Student: The target is ribosome-binding factor A from Syntrophobacterales.

Target sequence: MGGQRTERVADLIQKEVAYIIQRKVRDPRLVGITITAVRMSRDLKRATVFYCDTLGRHERSDIDAAFAKARTFIRRELAERVYLRYLPDLSFVYDDSFDYGEKIDLLLRKIHGNG

Starting binder: QKKGRSYLEFAIYADGIMFTAYVRIVGDYAYLTFFAKKESGLVAKKIVKVRFDPKEKDAYYKLRKITYRKYKKFVLKVLKKVEEAKNQ

A model of the two together, with the target as the first chain:
């Protein structure tokens, strides 16, 4: 579809950020982080990167601090790997959709009922 | 979500392997495709077929949750096999 360019850019950023945090940043607090979505602003000047902690067992505050420390470096590395007119500012937001396997699953079962 | 098209849901890079999860909805089913790829080539691929009813409340959110659970299992299984191979 002609209107899918922002989605293609978002998919590229999603895979590239996953690569960068593991291979370039090398912060142990970011080990095992899954990138669950990237949302681009309409003007492509901002990208919100959603993440969850798939493999690691770190406190959310520690992961947030690690992303804050690494933000400028991640953006620079992304610039070297993605050819955009200009590089979006990055924000990292925890995706809590997967934290409460038990609690979320219970809510979903309750919402859907038994039928 | 994009009915009838394969779309990327999740990405994680670990142990030199890029793990991705794609979803494609066809009829009453969703096909979940998981890849594990190195620069040298494909390490593993898994396709999971699940029933999907878009008329159910929160159907897409529920599908995303199921997909993540199965994807995490795939990722952990592949990483365990890679680690065992290193110990031989």
């Amino acid at each position: 579809m002609g209107g899918q360019r922002t989605e293609r850019v978002a998919d590229l950023i999603q895979k590239e950020v996953a690569y960068i945090i593991q291979r370039k940043v090398r912060d142990p607090r970011l080990v095992g982080i899954t990138i669950t979505a990237v949302r681009m602003s309409r003007d492509l000047k901002r990208a919100t990167v959603f993440y969850c902690d798939t493999l690691g067992r770190h406190e959310r505050s520690d992961i947030d601090a690690a992303f804050a420390k690494a933000r400028t470096f991640i953006r620079r590395e992304l610039a070297e790997r993605v050819y955009l007119r200009y590089l979006p500012d990055l924000s990292f937001v925890y995706d809590d959709s997967f934290d409460y396997g038990e609690k979320i699953d219970l809510l979903l079962r309750k919402i859907h009922g038994n039928g | 979500q994009k009915k009838g098209r394969s779309y990327l849901e999740f990405a994680i890079y670990a142990d030199g392997i890029m793990f991705t999860a794609y979803v494609r909805i066809v009829g009453d089913y969703a096909y979940l495709t998981f890849f594990a790829k190195k620069e040298s080539g494909l390490v593993a691929k898994k396709i999971v077929k699940v029933r999907f009813d878009p008329k159910e409340k929160d159907a897409y959110y529920k599908l995303r949750k199921i997909t993540y659970r199965k994807y995490k299992k795939f990722v952990l299984k592949v990483l365990k096999k890679v680690e065992e191979a290193k110990n031989q």

Tutor: All structures and effects here are computed, not measured, and come from comparing predicted interfaces.

Student: The first trial changes the binder's Lys62 to Gly. Does it gain or lose affinity?

Tutor: It is predicted to lose a great deal. Lys62 has no steady contact with the target, so contacts don't explain why the variant cannot be placed with confidence. Glycine may weaken the binder's helix, where this position lies.

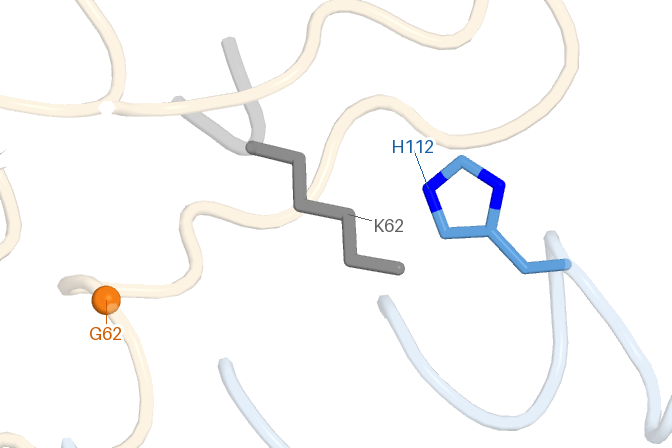
Lys62 to Gly, overlaid on the earlier pose with the target's His112, with the old side chain gray, the new one orange and target residues blue. Throughout, dashed lines are the polar contacts of just the one model drawn; the discussion ignores those that don't recur across predictions.

Student: How would you rate Lys72 to Gln: positive, negative or null?

Tutor: Negative, by the prediction. Lys72, on the same helix, rests against the target's Thr54, and with glutamine the binding pose becomes uncertain. Lysine's length or charge may matter here.

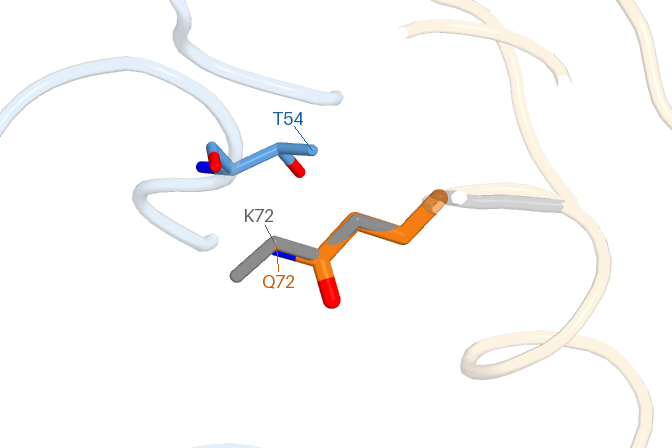
Lys72 to Gln, overlaid on the earlier pose with the target's Thr54.

Student: Which way do Lys2 to Tyr and Arg64 to Gln together push binding?

Tutor: Sharply downward in the model, with no reliable pose. Lys2 is in a loop and has no lasting target contact. Arg64, on the helix, hydrogen-bonds to the backbone of the target's Thr36, forms a salt bridge with its Asp95 and lies against its Phe98. That makes Arg64 the likelier cause, but the mutations aren't separated.

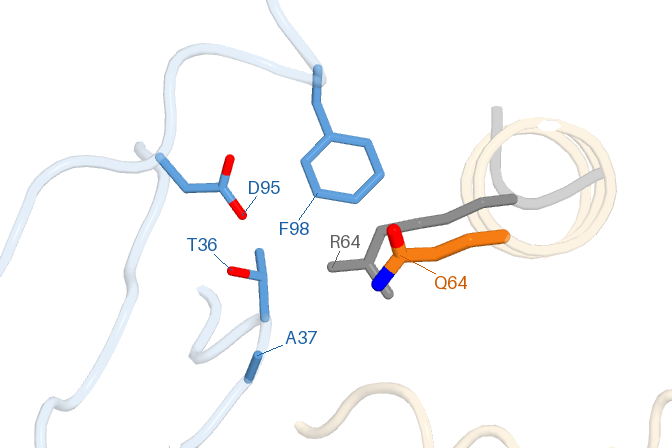
Arg64 to Gln, with the target's Thr36, Ala37, Asp95 and Phe98.

Student: Suppose I claim Lys72 to Phe makes a better binder. Do you agree?

Tutor: No, it is predicted to bind far worse. No dependable pose emerges, and a rigid aromatic ring seems a poor substitute for the flexible, charged chain beside the target's Thr54.

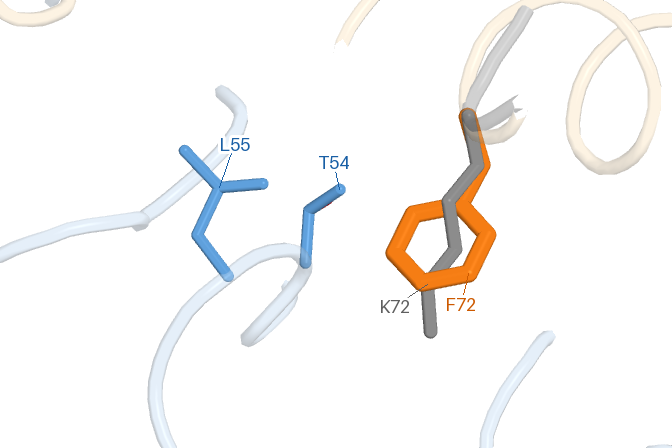
Lys72 to Phe, overlaid on the earlier pose with the target's Thr54 and Leu55.

Student: After Leu8 to Met with Arg64 to Leu, does binding go down?

Tutor: No, predicted binding stays about level. On the binder's first strand, Leu8 touches the target's Asp11 and Gln14, whereas Met8 touches Gln14 and Lys15. The binder's Ala11 loses contact with that lysine. Leu64 still meets the target's Phe98 but gives up the hydrogen bond and salt bridge, so those are dispensable in this combination. Neither mutation is kept.

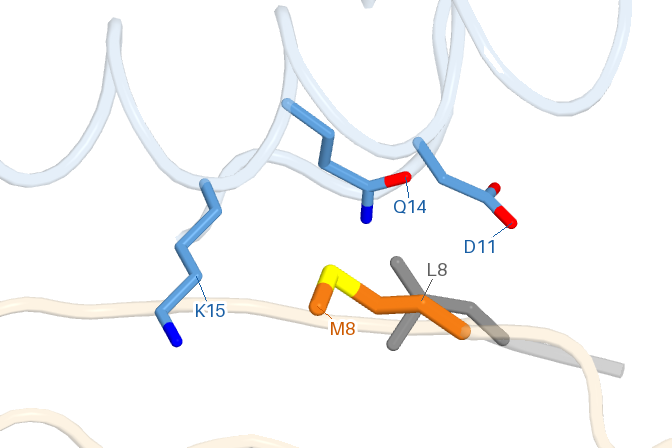
Leu8 to Met, with the target's Asp11, Gln14 and Lys15.

Student: Does Arg64 to Lys gain or lose affinity?

Tutor: It gains predicted affinity and becomes the best design so far. Lysine keeps the hydrogen bond to the target's Thr36 backbone but lets go of Asp95 and Phe98, and the binder shifts. Its Ala11 gains a backbone hydrogen bond to the target's Gln22, Ile12 meets the target's Thr54, and Asp15 forms a salt bridge with the target's Arg57. Meanwhile Leu8 and Glu9 leave the target's Gln14, and Phe10 leaves its Thr36. The benefit may come from the new placement as a whole.

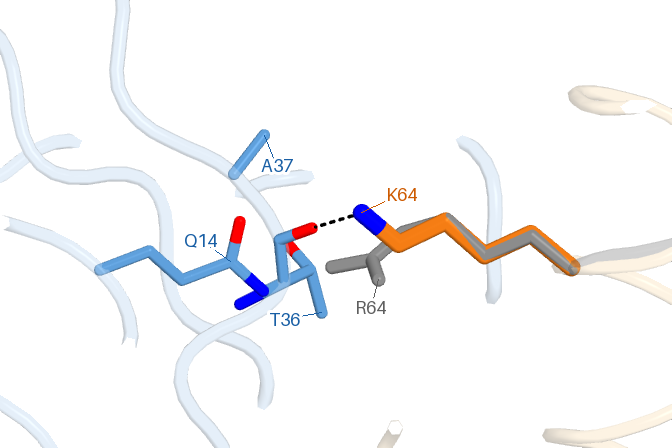
Arg64 to Lys, with the old binder overlaid on the new pose and the target's Gln14, Thr36 and Ala37.

Student: How would you rate Ala14 to Leu with Lys64 to Arg?

Tutor: Positive, the model says, and this is now the best design so far. Ala14, on the first strand, only grazes the target's Val31 and Leu55, while leucine packs against Gly32 and Leu55. Arg64 recovers the target's Asp95 and Phe98. The pose moves again: Leu8 meets the target's Asp11, Gln14 and Lys15, while Ala11 loses its bond to the target's Gln22 and Ile12 leaves the target's Thr54 and Leu55.

With arginine restored, only Leu14 differs from the start, so the gain over that design belongs to it. It probably covers a hydrophobic patch that alanine is too short to fill.

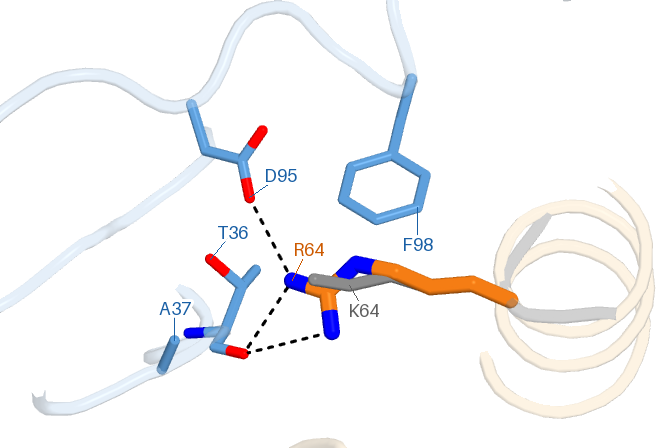
Lys64 to Arg, with the old binder overlaid on the new pose and the target's Thr36, Ala37, Asp95 and Phe98.

Student: In which direction do Ala11 to Arg and Lys72 to Tyr move binding?

Tutor: Steeply downward, as modelled, leaving no trustworthy pose. Ala11 sits against the target's Gln14 and Lys15 and pairs backbone to backbone with its Ile35, which probably leaves little room for arginine. In the best design so far, Lys72 also hydrogen-bonds to the target's Thr54 backbone and forms a salt bridge with its Glu102, something neutral tyrosine cannot do. Either mutation could be responsible.

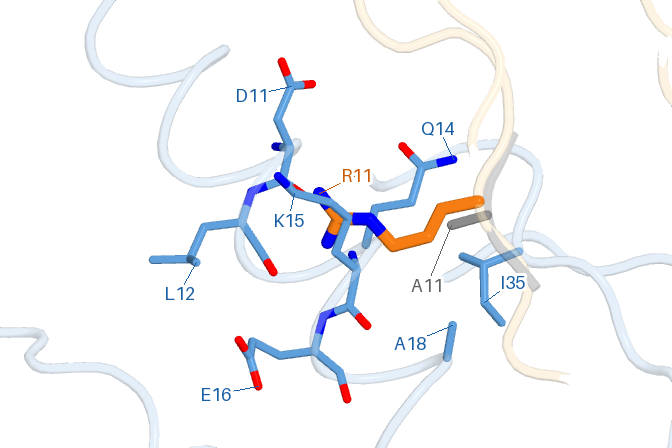
Ala11 to Arg, overlaid on the earlier pose with target residues including Gln14, Lys15 and Ile35.

Student: Would you agree that Arg5 to Met binds better than the best design so far?

Tutor: No, it is predicted to be about equal, and Arg5 stays. This loop residue hydrogen-bonds to the target's Gln4, whereas methionine finds no stable partner. The salt bridge from Lys72 to the target's Glu102 also disappears, so neither link appears essential.

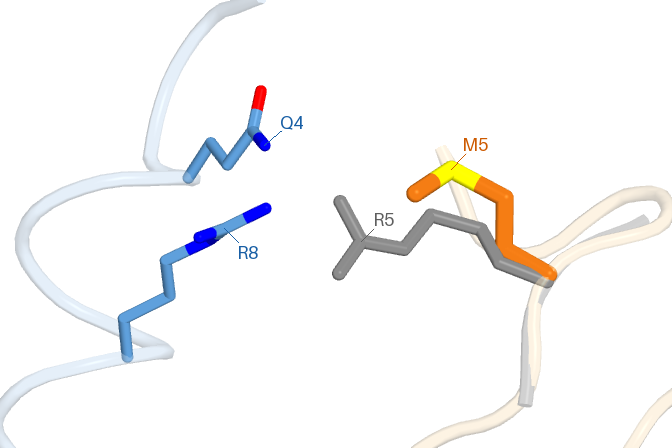
Arg5 to Met, with the target's Gln4 and Arg8.

Student: Does binding fall with Leu14 to Lys and Tyr68 to Val?

Tutor: Yes, it is predicted to fall a long way, and the complex is no longer confidently modelled. Lysine puts a charge where leucine meets the target's Gly32 and Leu55. Tyr68, on the helix, lies against the target's Cys52 and Phe98 and hydrogen-bonds to its Thr54, and valine has neither the reach nor the hydroxyl. Both could contribute.

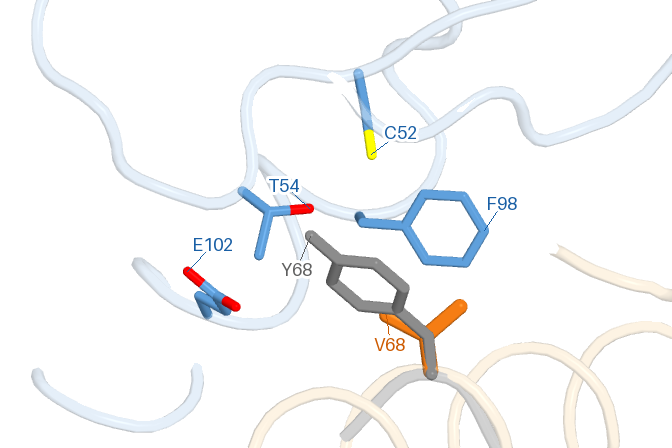
Tyr68 to Val, overlaid on the earlier pose with the target's Cys52, Thr54, Phe98 and Glu102.

Student: Is affinity gained or lost with Ala11 to Trp and Lys72 to Asn?

Tutor: Much is lost in the prediction, which settles on no clear pose. Tryptophan may crowd the backbone pairing with the target's Ile35. Asparagine is shorter than lysine and uncharged, so it may not reach the target's Thr54. Their separate effects are unknown.

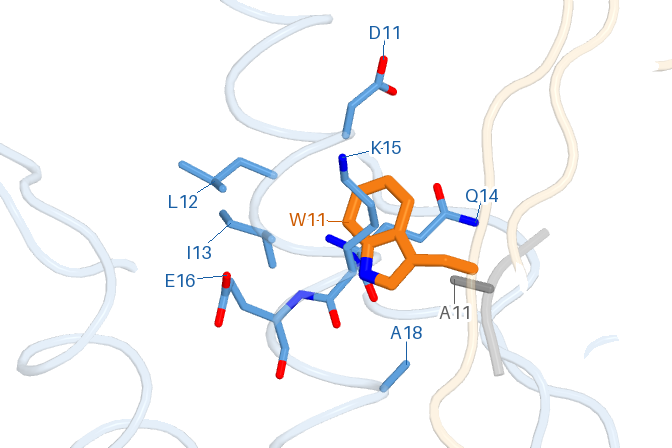
Ala11 to Trp, overlaid on the earlier pose with target residues including Asp11, Gln14, Lys15 and Ala18.

Student: What is your rating for Ile12 to Val with Arg64 to Asn?

Tutor: Strongly negative, as computed, with the binder's placement in doubt. Ile12, on the first strand, fits against the target's Gly32, Ile33 and Thr34, and valine offers one carbon less. Asparagine is probably too short to span arginine's contacts. The trial can't divide the loss between them.

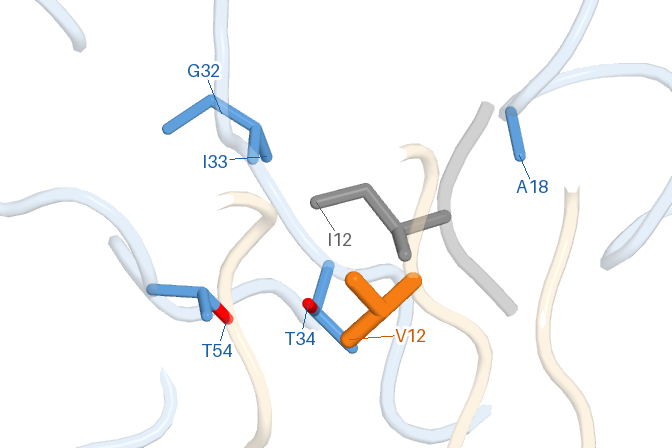
Ile12 to Val, overlaid on the earlier pose with target residues including Gly32, Ile33 and Thr34.

Student: Where do Ala11 to Arg and Tyr68 to Phe take binding?

Tutor: Far downward in the model, again without a credible pose. Arginine brings bulk and positive charge next to the target's Lys15, while phenylalanine lacks the hydroxyl for bonding to its Thr54. Either may be enough.

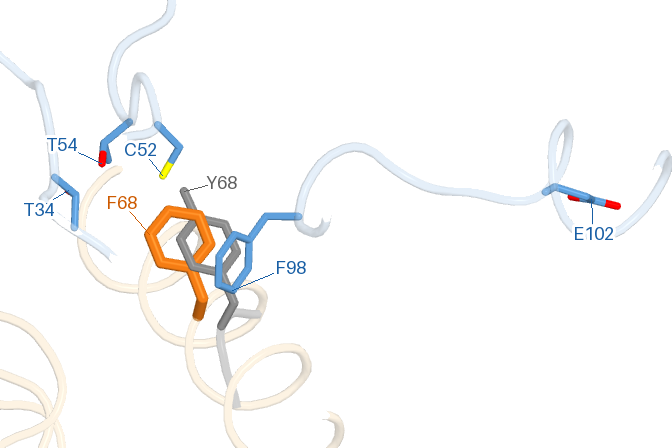
Tyr68 to Phe, with the target's Thr34, Cys52, Thr54, Phe98 and Glu102.

Student: Say I claim that Glu9 to Tyr with Tyr68 to Phe improves the binder. Agree or disagree?

Tutor: Disagree; it is expected to bind much worse. Tyr9, on the first strand, keeps glutamate's backbone hydrogen bond to the target's Gln14. Phe68 still packs against the target's Cys52 and Phe98 but loses the bond to Thr54. Arg5 gains a salt bridge with the target's Glu7, and Arg64 packs against its Thr36, yet these don't compensate. The missing hydroxyl is a plausible cause, though Tyr9 may share the blame.

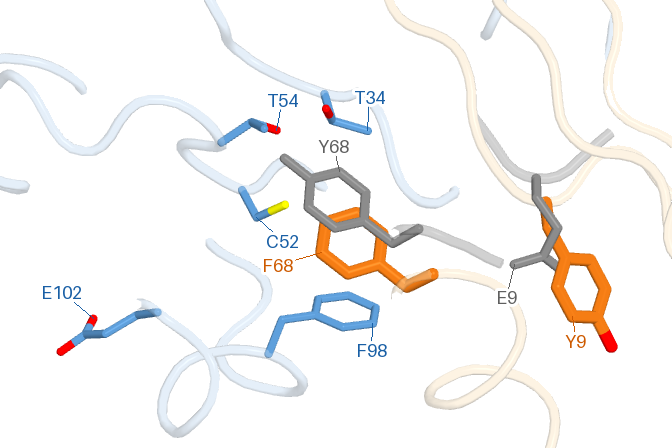
Tyr68 to Phe and Glu9 to Tyr, with the target's Thr34, Cys52, Thr54, Phe98 and Glu102.

Student: Does binding drop after Tyr68 to Leu and Leu76 to Tyr?

Tutor: Yes, the predicted drop is large, and no firm pose remains. Leucine lacks the ring and hydroxyl that Tyr68 presents to the target's Cys52, Phe98 and Thr54. Leu76, further along the helix, only brushes the target's Leu55. That points toward position 68 without isolating it.

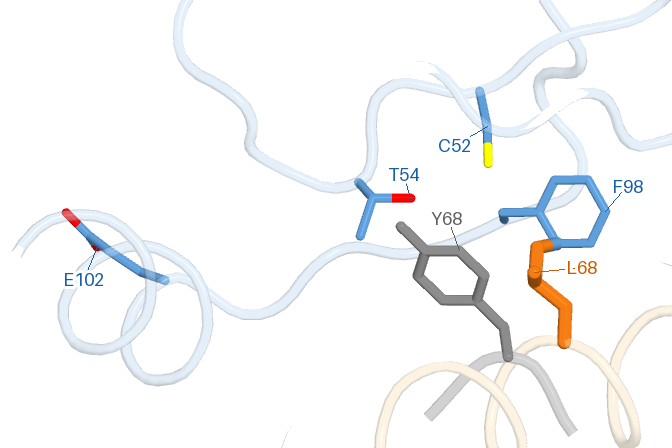
Tyr68 to Leu, with the target's Cys52, Thr54, Phe98 and Glu102.

Student: Do Leu8 to Ile and Ile12 to Val gain or lose affinity?

Tutor: They lose heavily in predicted affinity. Ile8 keeps the target's Asp11 and Lys15 but loses Gln14, and Val12 keeps the target's Gly32 and Thr34 but loses Ile33. Ala11 also leaves the target's Lys15. Both swaps are conservative, so together they suggest this strand depends on a close fit of shapes.

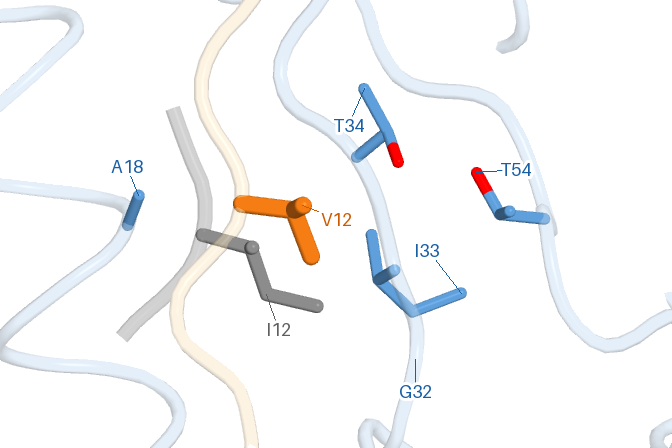
Ile12 to Val, with the target's Ala18, Gly32, Ile33, Thr34 and Thr54.

Student: Is Tyr71 to Lys positive, negative or null?

Tutor: Very negative, according to the model, which cannot place the binder with confidence. Tyr71, on the helix, hardly reaches the target's Thr34, so direct contact explains little. The ring may support the binder's own fold.

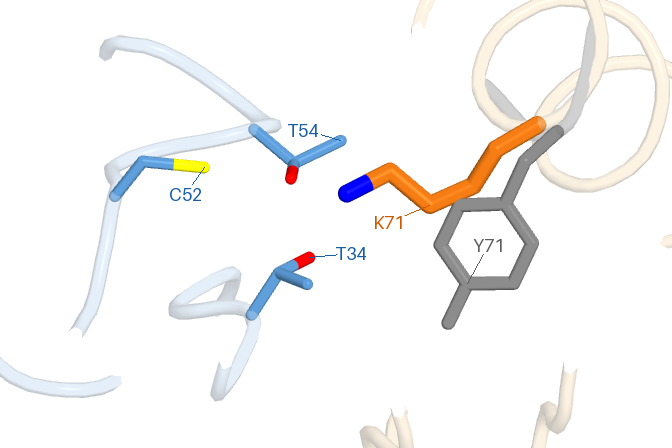
Tyr71 to Lys, overlaid on the earlier pose with the target's Thr34, Cys52 and Thr54.

Student: Which way does Asp15 to Lys push binding?

Tutor: Downward, in the prediction. This loop aspartate just skims the target's Gln22, and lysine makes no lasting contact, so contacts leave the result unexplained. The reversed charge may be unwelcome near target arginines such as Arg57, its partner in an earlier pose.

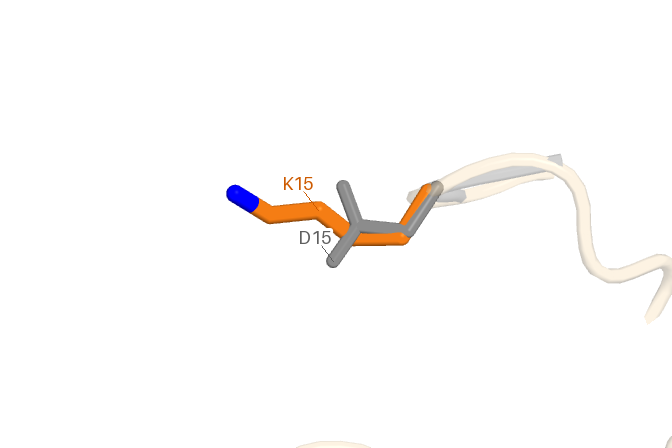
Asp15 to Lys, with no target residue near enough to be drawn.

Student: Would you accept that Arg64 to His gives a better binder?

Tutor: No, it is modelled as far worse, with no convincing pose. Histidine is shorter, stiffer and mostly neutral, and probably cannot reproduce arginine's fit with the target's Thr36, Asp95 and Phe98. Lost charge is unlikely to be the whole reason, since the variant with Leu64 and Met8 holds level.

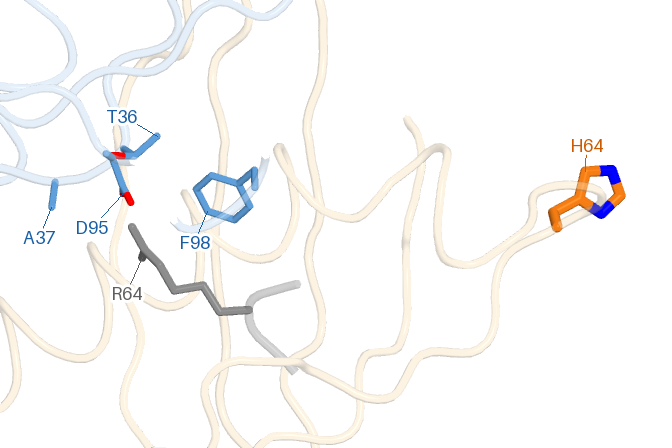
Arg64 to His, overlaid on the earlier pose with the target's Thr36, Ala37, Asp95 and Phe98.

Student: Which design is best overall?

Tutor: The one whose only net mutation is Ala14 to Leu. It is predicted to bind far better than the start, with a confidently modelled interface.

Final binder: QKKGRSYLEFAIYLDGIMFTAYVRIVGDYAYLTFFAKKESGLVAKKIVKVRFDPKEKDAYYKLRKITYRKYKKFVLKVLKKVEEAKNQ

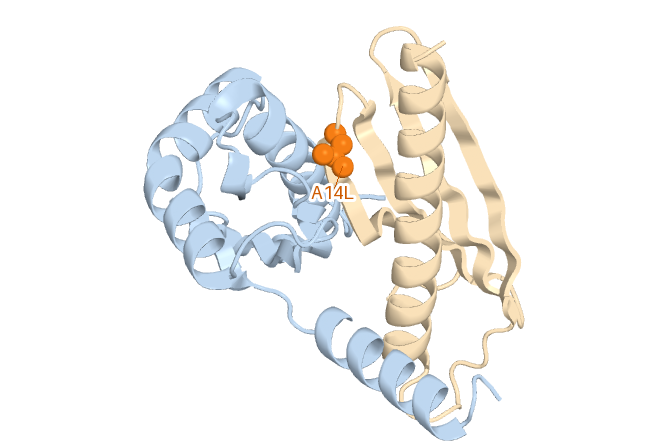
The final complex, with the target pale blue, the binder pale orange and the changed side chain, Leu14, as orange spheres.

Student: So what does this target want from a binder?

Tutor: The predictions favor a close-fitting strand that pairs with the target's Ile35 backbone. The clearest preference is for hydrophobic leucine at binder position 14, against the target's Gly32 and Leu55. Small Ala11 and the shapes of Leu8 and Ile12 look worth keeping, though they change only in paired trials. Phe10 covers the target's Thr34, Thr36 and Phe98, while Tyr13, Met18 and Thr20 lie along its helix between Lys15 and Arg23; these four are untested.

On the binder's helix, the predictions favor long, positive side chains at 64, by the target's Thr36, and at 72, by its Thr54. Between them they favor Tyr68, with a ring for the target's Cys52 and Phe98 and a hydroxyl for its Thr54, though that evidence also comes from pairs.

They argue against bulk at 11, shorter polar residues at 64, and neutral replacements at 72. They also warn against Gly62, Lys71 and Lys15 in the binder, even though those positions make little or no contact with the target.